Scientist: An arginine on a helix of ThiS, a bacterial thiamine biosynthesis protein, meets several residues of this nanobody's CDR3 loop.

The target sequence is: MLVYVNGRQQEVPEGSTVADLINLLEVQPRRIAVERNRQLVRRAAFADTSLAPEDRIEIVTLVGGG

The starting nanobody is: QVQLVETGGGLVQPGGSLRLSCTASGFTFSEYVMHWVRQAPGKGLEWLSSIGIDPSDTSYADSVKGRFTISRDNAKNTLYLQMNSLQPDDTAVYFCAREAGPDEKIPGVYWGQGTQVTVSS

Predicted starting complex, target first:
């Protein structure tokens, strides 16, 4: 299925969660925040938040210090 | 258990000031970089400011530089954001955030519940 990550199409397996998406992207995720469809997804909910087709996911990296 | 609680939000007139506080518990506050982030109605998350383990190590988004000041009091486990010259576009829910630890497997930052700031005449 297709979702949008930071405005770009991303294919993910059916039944993928926010946690699965983050792992697929292979980021070092200490400083990220996630929104799904303009709603904050807290880290405790990453594994329990299922993606749907055409979901708009924003992965925001907190910029700070060197 | 990591806990962050934001307070100090409210209704202010344009040009006004507020000071937000974020009280931390469940971790060694002084060992973590801390951040302020906001979400305006119908908008995405916007990073505002960060403060390092060294409290003099601060950084700001251009949109708030010169108006907002981040600080921390490690003895009180409290992060602050002094907001001056507030404008209607500063209306948002304000969150403090702590980075995930270096040994943590679950990604993403820890958030507080947020505190509402409304700037309106």

How do they fit together?

Colleague: That is the target's Arg43, numbering each chain sequentially rather than by an antibody scheme. CDR3 also follows target residues Pro29 to Ile32, while CDR1 and the framework meet the target's Leu62. All structures and binding changes here are computed, and none is confirmed by measurement.

Scientist: What does H35F/I106T do, in CDR1 and CDR3?

Colleague: Predicted binding is stronger, and both substitutions are kept. Phe35 retains histidine's contact with the target's Leu62 and adds Arg31, whose long side chain can lie against an aromatic ring. Thr106 meets the target's Arg43 as isoleucine does. Neither substitution can be credited alone.

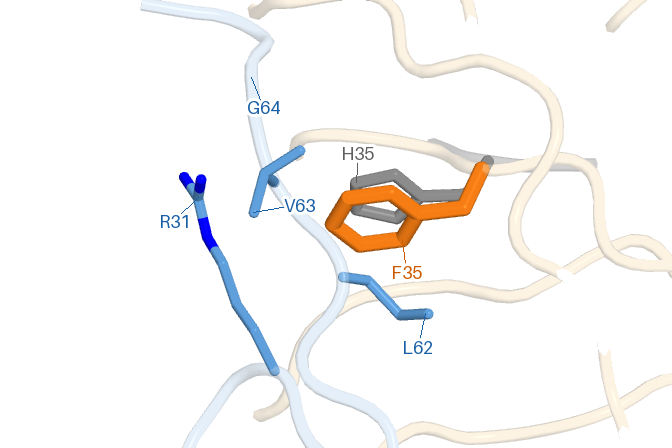
H35F beside Arg31 and Leu62, with the old side chain gray, the new one orange and target residues blue. Dashes in these pictures mark polar contacts in a single prediction; the description keeps to bonds found in a majority of the models.

Scientist: And E99G/P107L, both in CDR3?

Colleague: That candidate ranks far lower, with no reliable bound structure. It removes Glu99's salt bridges to the target's Arg30 and Arg31, and replaces a proline resting on the target's Ile22, Pro29 and Phe46. Lost charge pairing and a looser loop could both matter.

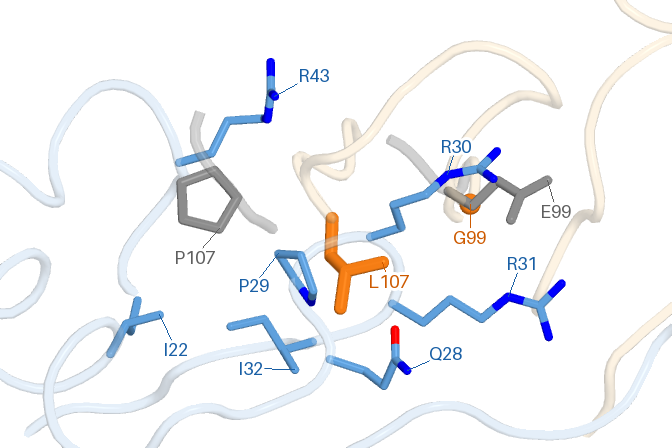
E99G/P107L laid onto the earlier design's pose, near target Ile22, Pro29, Arg30 and Arg31.

Scientist: What about E104V/Y110W in the same loop?

Colleague: Computed binding goes down. Glu104's salt bridge and Tyr110's hydrogen bond to the target's Arg43 both disappear. Valine instead touches the target's Pro29 and Arg30, and tryptophan still leans on Arg43, but that packing apparently cannot replace the polar contacts.

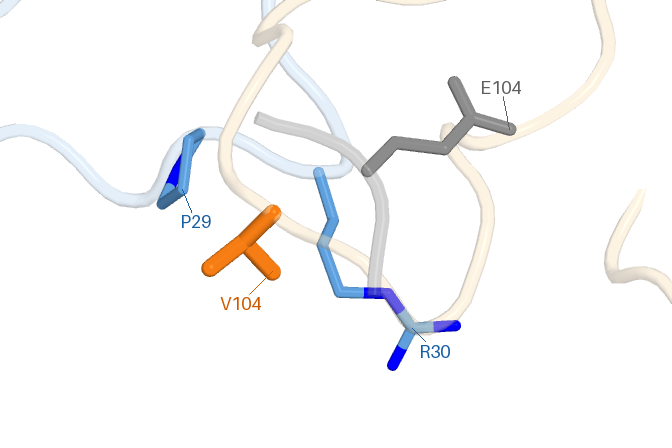
E104V near target Pro29 and Arg30, with the old binder laid onto the new pose.

Scientist: How does G108W fare in CDR3?

Colleague: It is expected to hurt badly, and the complex cannot be modelled with confidence. Gly108's backbone hydrogen-bonds to the target's Pro29 and Arg43, an approach probably too close to accommodate an indole ring.

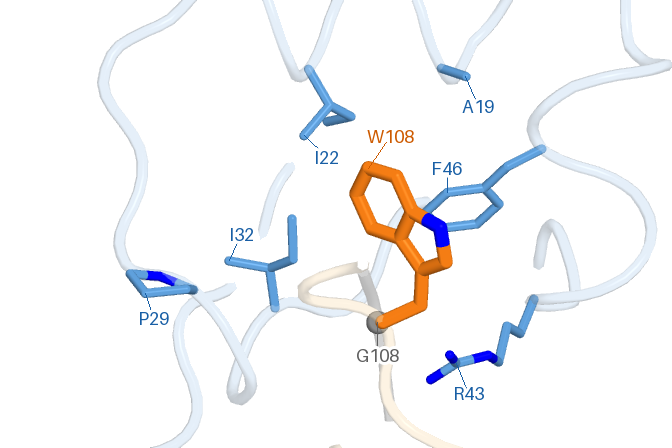
G108W among target Pro29, Ile32, Arg43 and Phe46.

Scientist: And tryptophan next door, P107W?

Colleague: Predicted binding is weaker. Tryptophan keeps proline's contacts with the target's Ile22, Pro29, Phe46 and Arg43 and even reaches Asn23, so the contacts don't explain the drop.

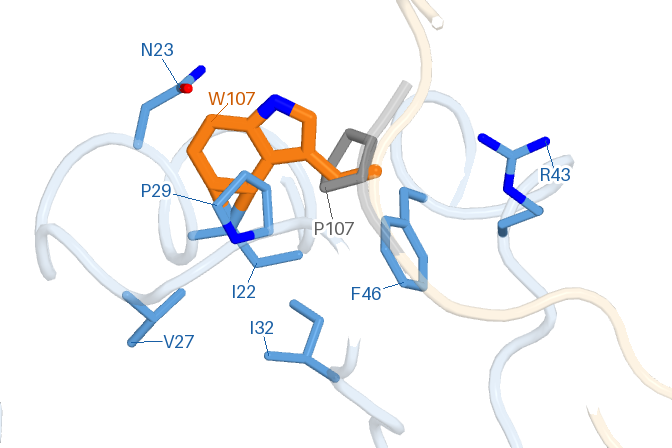
P107W beside target Ile22, Asn23, Pro29 and Phe46.

Scientist: What happens with G108A?

Colleague: It ranks lower than the best design so far. Alanine touches the target's Ile32 and Phe46 but loses the backbone bond to Pro29, and the binder's Thr106 loses its bond to the target's Arg43. Even a methyl group seems to shift the loop.

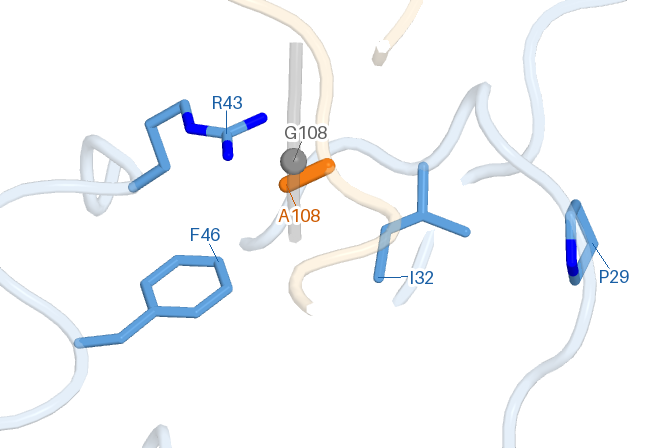
G108A with target Pro29, Ile32, Arg43 and Phe46.

Scientist: One position along, what does V109D do?

Colleague: Computed binding falls sharply, leaving no trustworthy pose. Val109 lies against the target's Arg31 and Leu62 and pairs its backbone with Ile32. Despite the nearby arginine, this spot probably needs a nonpolar group, since taking a carboxylate out of water is costly.

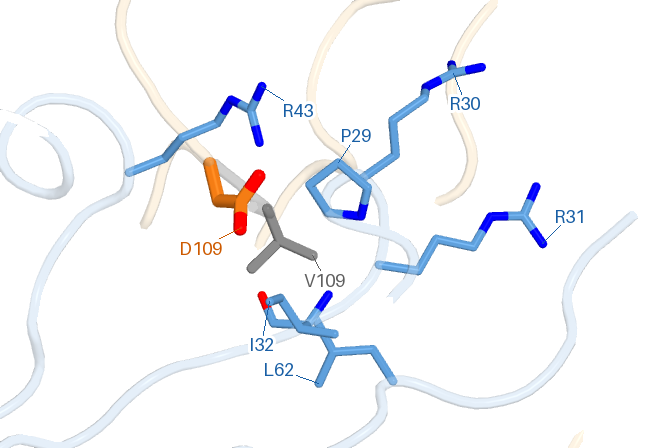
V109D near target Arg31, Ile32 and Leu62.

Scientist: What about D57N, in CDR2?

Colleague: It is expected to help, and it joins the best design so far. Both residues touch Gly65 in the target's tail, but asparagine adds a hydrogen bond to that backbone. Its amide can donate a hydrogen where aspartate cannot, a plausible advantage against a glycine-rich stretch.

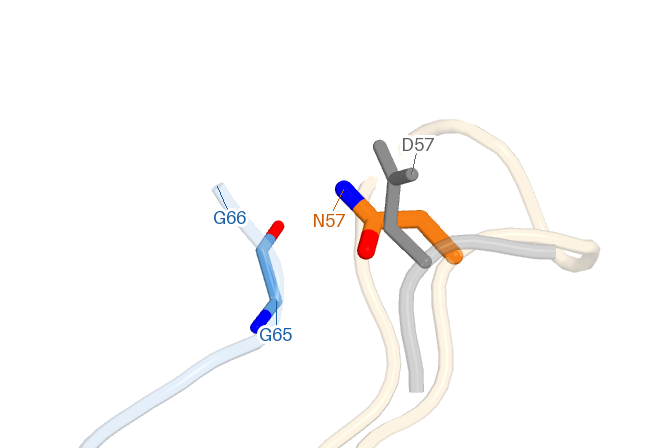
D57N beside target Gly65 and Gly66.

Scientist: And V109L, back in CDR3?

Colleague: Computed binding goes up, so leucine stays. It preserves valine's backbone bond to the target's Ile32 and its contacts with Arg31 and Leu62, while adding packing against Ile32 and Ala33. The longer side chain seems to fill this hydrophobic patch better, although the binder's Val33 and Trp111 lose some packing.

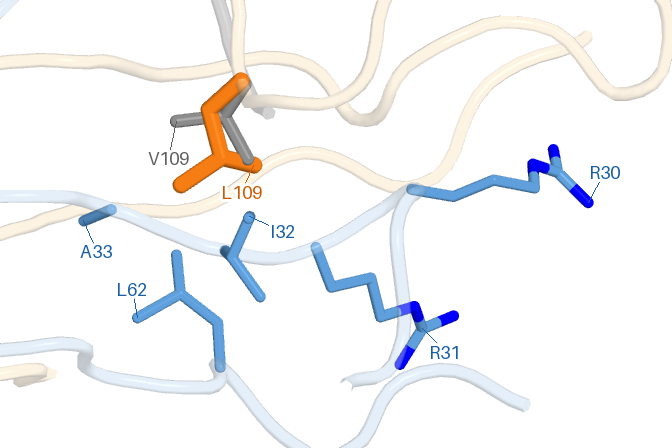
V109L among target Arg31, Ile32, Ala33 and Leu62.

Scientist: How does G52L/P107L do, spanning CDR2 and CDR3?

Colleague: Predicted binding is much weaker. Leu52 presses on the target's Gly65, which glycine only grazes, while the binder's Val33 and Ser50 lose packing on that tail and Asn57 loses its hydrogen bond. Leu107 also lacks proline's contact with the target's Phe46. Crowding of the tail may contribute, but both substitutions could matter.

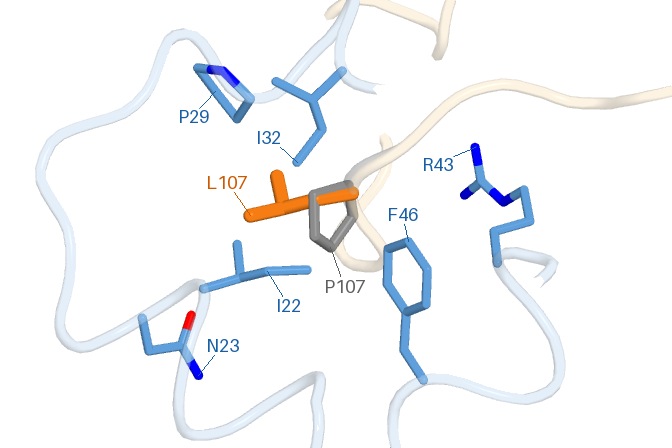
P107L near target Ile22, Pro29 and Phe46.

Scientist: What does P107A give?

Colleague: The ranking is about the same, and proline stays. Alanine gives up the target's Ile22 and Phe46, keeps Pro29 and makes a backbone bond to Arg43. The proline ring itself therefore looks dispensable.

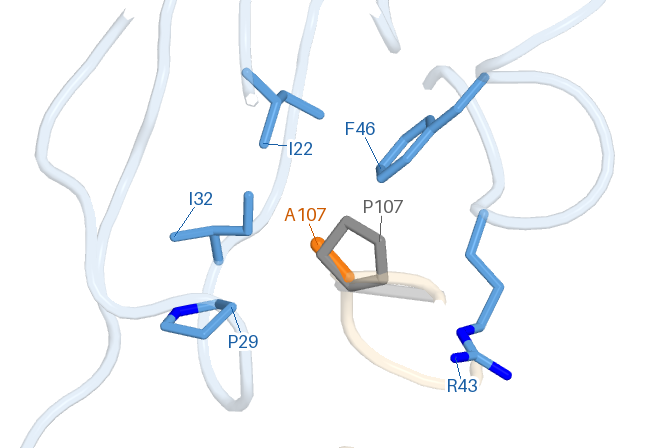
P107A with target Ile22, Pro29, Arg43 and Phe46.

Scientist: And P107L by itself?

Colleague: That candidate ranks lower. Like alanine, leucine loses the target's Ile22 and Phe46, keeps Pro29 and bonds to Arg43, so contacts don't distinguish them. Taken with tryptophan, it suggests that this position tolerates bulk poorly.

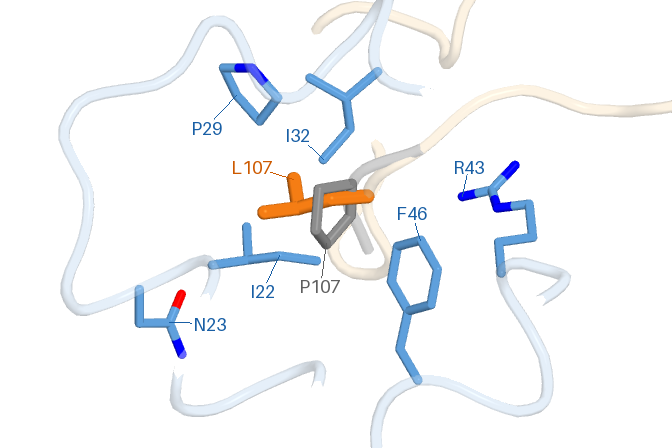
P107L beside target Ile22, Pro29, Arg43 and Phe46.

Scientist: What about F35T/S59G, in CDR1 and CDR2?

Colleague: Computed binding drops steeply, and no dependable pose emerges. Threonine removes the ring covering the target's Arg31 and Leu62, whereas Ser59 only brushes the target's Gly64 and Gly65. Losing the ring is the likelier cause, though the pair doesn't isolate it.

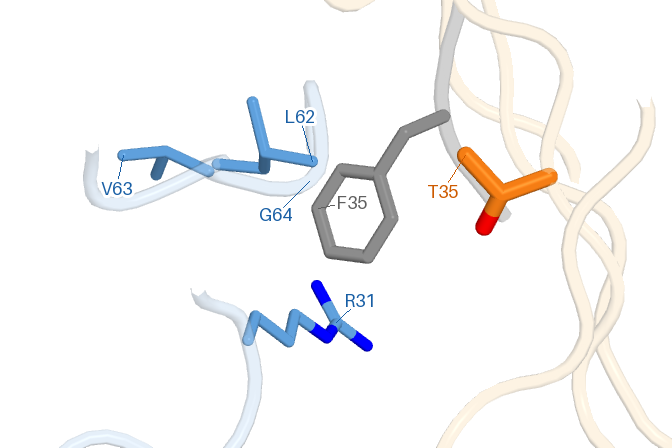
F35T near target Arg31 and Leu62.

Scientist: How about I51T in CDR2?

Colleague: Predicted binding is essentially unchanged, and the substitution is not kept. Either side chain hardly reaches the target's Gly65, so its polarity probably matters little to the interface.

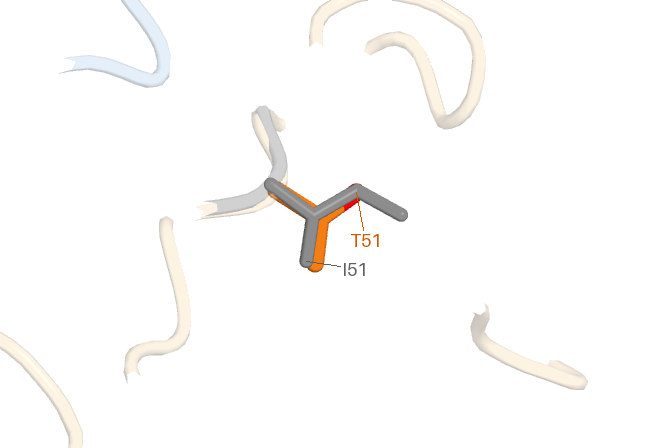
I51T, with no target residue close enough to be drawn.

Scientist: What does F35Q/L109Q do?

Colleague: The pair is expected to hurt greatly, and the binder has no convincing placement. Phe35 and Leu109 both rest on the target's Arg31 and Leu62. Glutamines have reach, but their polar amides presumably make a poor substitute for that shared hydrophobic cover.

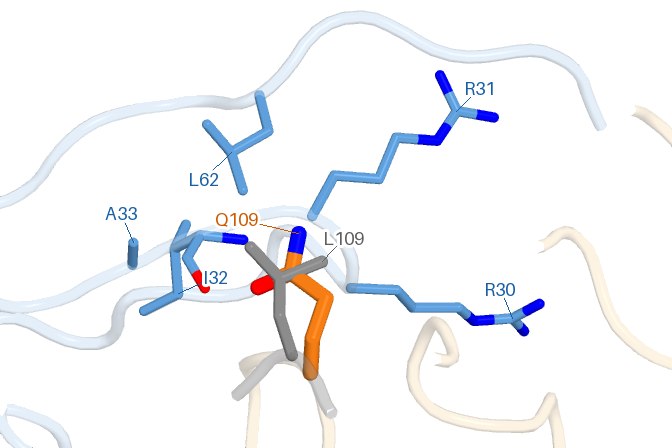
L109Q among target Arg31, Ile32, Ala33 and Leu62.

Scientist: And L109A?

Colleague: It ranks far lower. The backbone bond to the target's Ile32 survives, but packing against Arg31, Ile32, Ala33 and Leu62 vanishes, and the binder's Val37 also loses touch with that leucine. Being nonpolar is apparently insufficient without the size to fill the space.

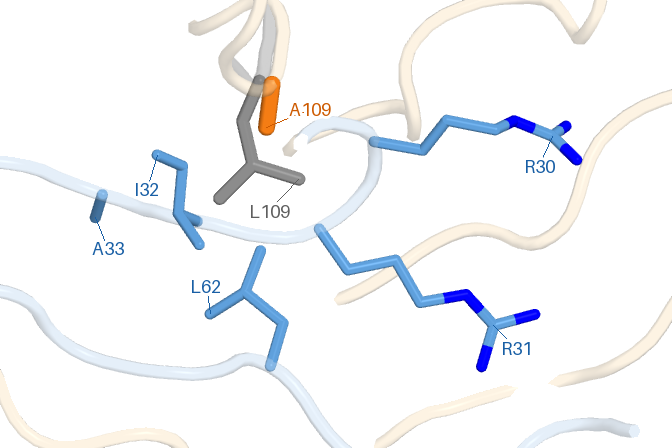
L109A with target Arg31, Ile32, Ala33 and Leu62.

Scientist: What happens with A100P, early in CDR3?

Colleague: Predicted binding is stronger, and proline is carried forward. It gives up alanine's backbone bonds to the target's Arg30 but lies against both Arg30 and Arg31. The binder's Gly101 and Glu104 now bond to that Arg30 through their backbones, while Glu99 loses its salt bridge to it. Proline may hold the loop in a favorable shape.

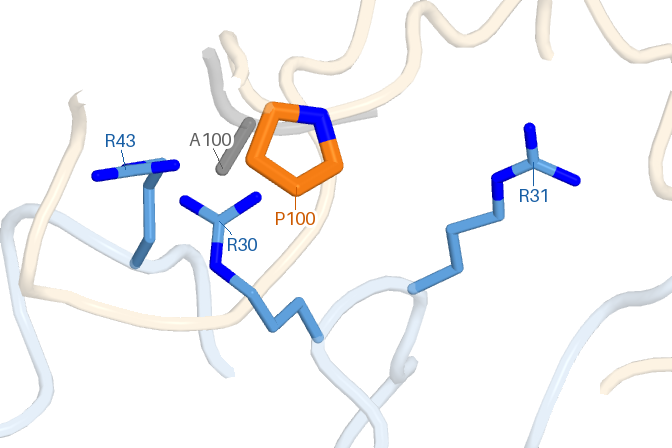
A100P beside target Arg30, Arg31 and Arg43.

Scientist: And P100L at that position?

Colleague: Computed binding goes down a long way. Leucine restores the backbone bonds to the target's Arg30 and trades contact with Arg31 for Arg43. Meanwhile the binder's Glu104 loses its salt bridge to that Arg43 and its backbone bond to Arg30. A side chain larger than alanine or proline may disturb this network.

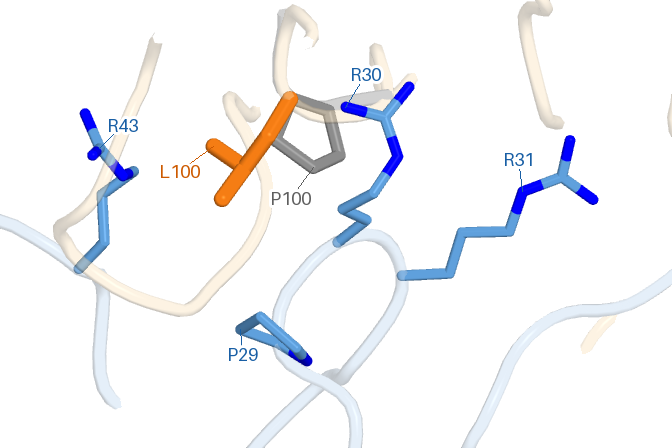
P100L near target Arg30, Arg31 and Arg43.

Scientist: What does T106E do in CDR3?

Colleague: It ranks about level, so threonine stays. Glutamate keeps the backbone bond to the target's Arg43, loses the packing and forms no salt bridge. An opposite charge nearby doesn't guarantee a pairing.

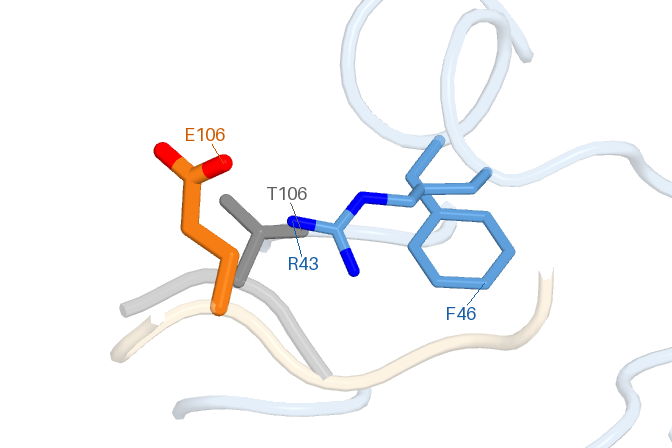
T106E beside target Arg43 and Phe46.

Scientist: Which design is best overall?

Colleague: The one carrying H35F/D57N/A100P/I106T/V109L. Its predicted binding is much stronger than the starting design's, and its interface is modelled with confidence.

Its sequence is: QVQLVETGGGLVQPGGSLRLSCTASGFTFSEYVMFWVRQAPGKGLEWLSSIGIDPSNTSYADSVKGRFTISRDNAKNTLYLQMNSLQPDDTAVYFCAREPGPDEKTPGLYWGQGTQVTVSS

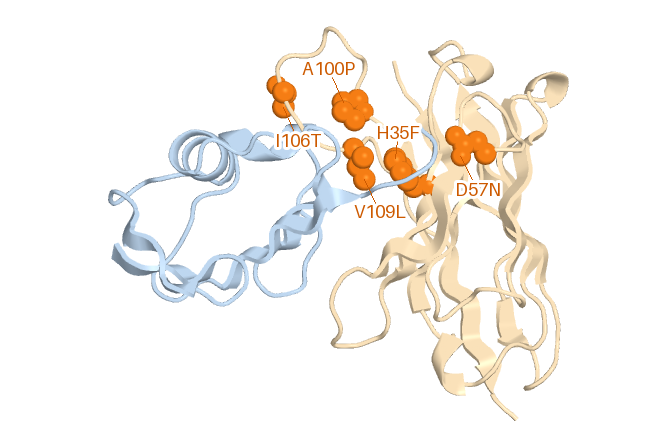
The whole final complex, with the target pale blue, the binder pale orange and side chains that differ from the start as orange spheres.

Scientist: So what does this target want from a binder?

Colleague: The predictions favor hydrophobic cover over the target's Arg31 and Leu62, supplied by phenylalanine at binder position 35 and leucine at 109. In CDR3 they favor proline at 100, a compact residue at 107 and glycine at 108, with Glu99 and Glu104 pairing with the target's Arg31 and Arg43. Asparagine at binder position 57 suits the backbone of the target's tail, while framework Trp47 and Trp111 rest on the target's Leu62 and Leu40, respectively.

They disfavor a charged or undersized residue at 109, even alanine at 108, and bulk at 100 or 107. Less certainly, because the evidence comes from paired substitutions, they argue against threonine or glutamine at 35, leucine at 52, and removing the polar partners of the target's arginines.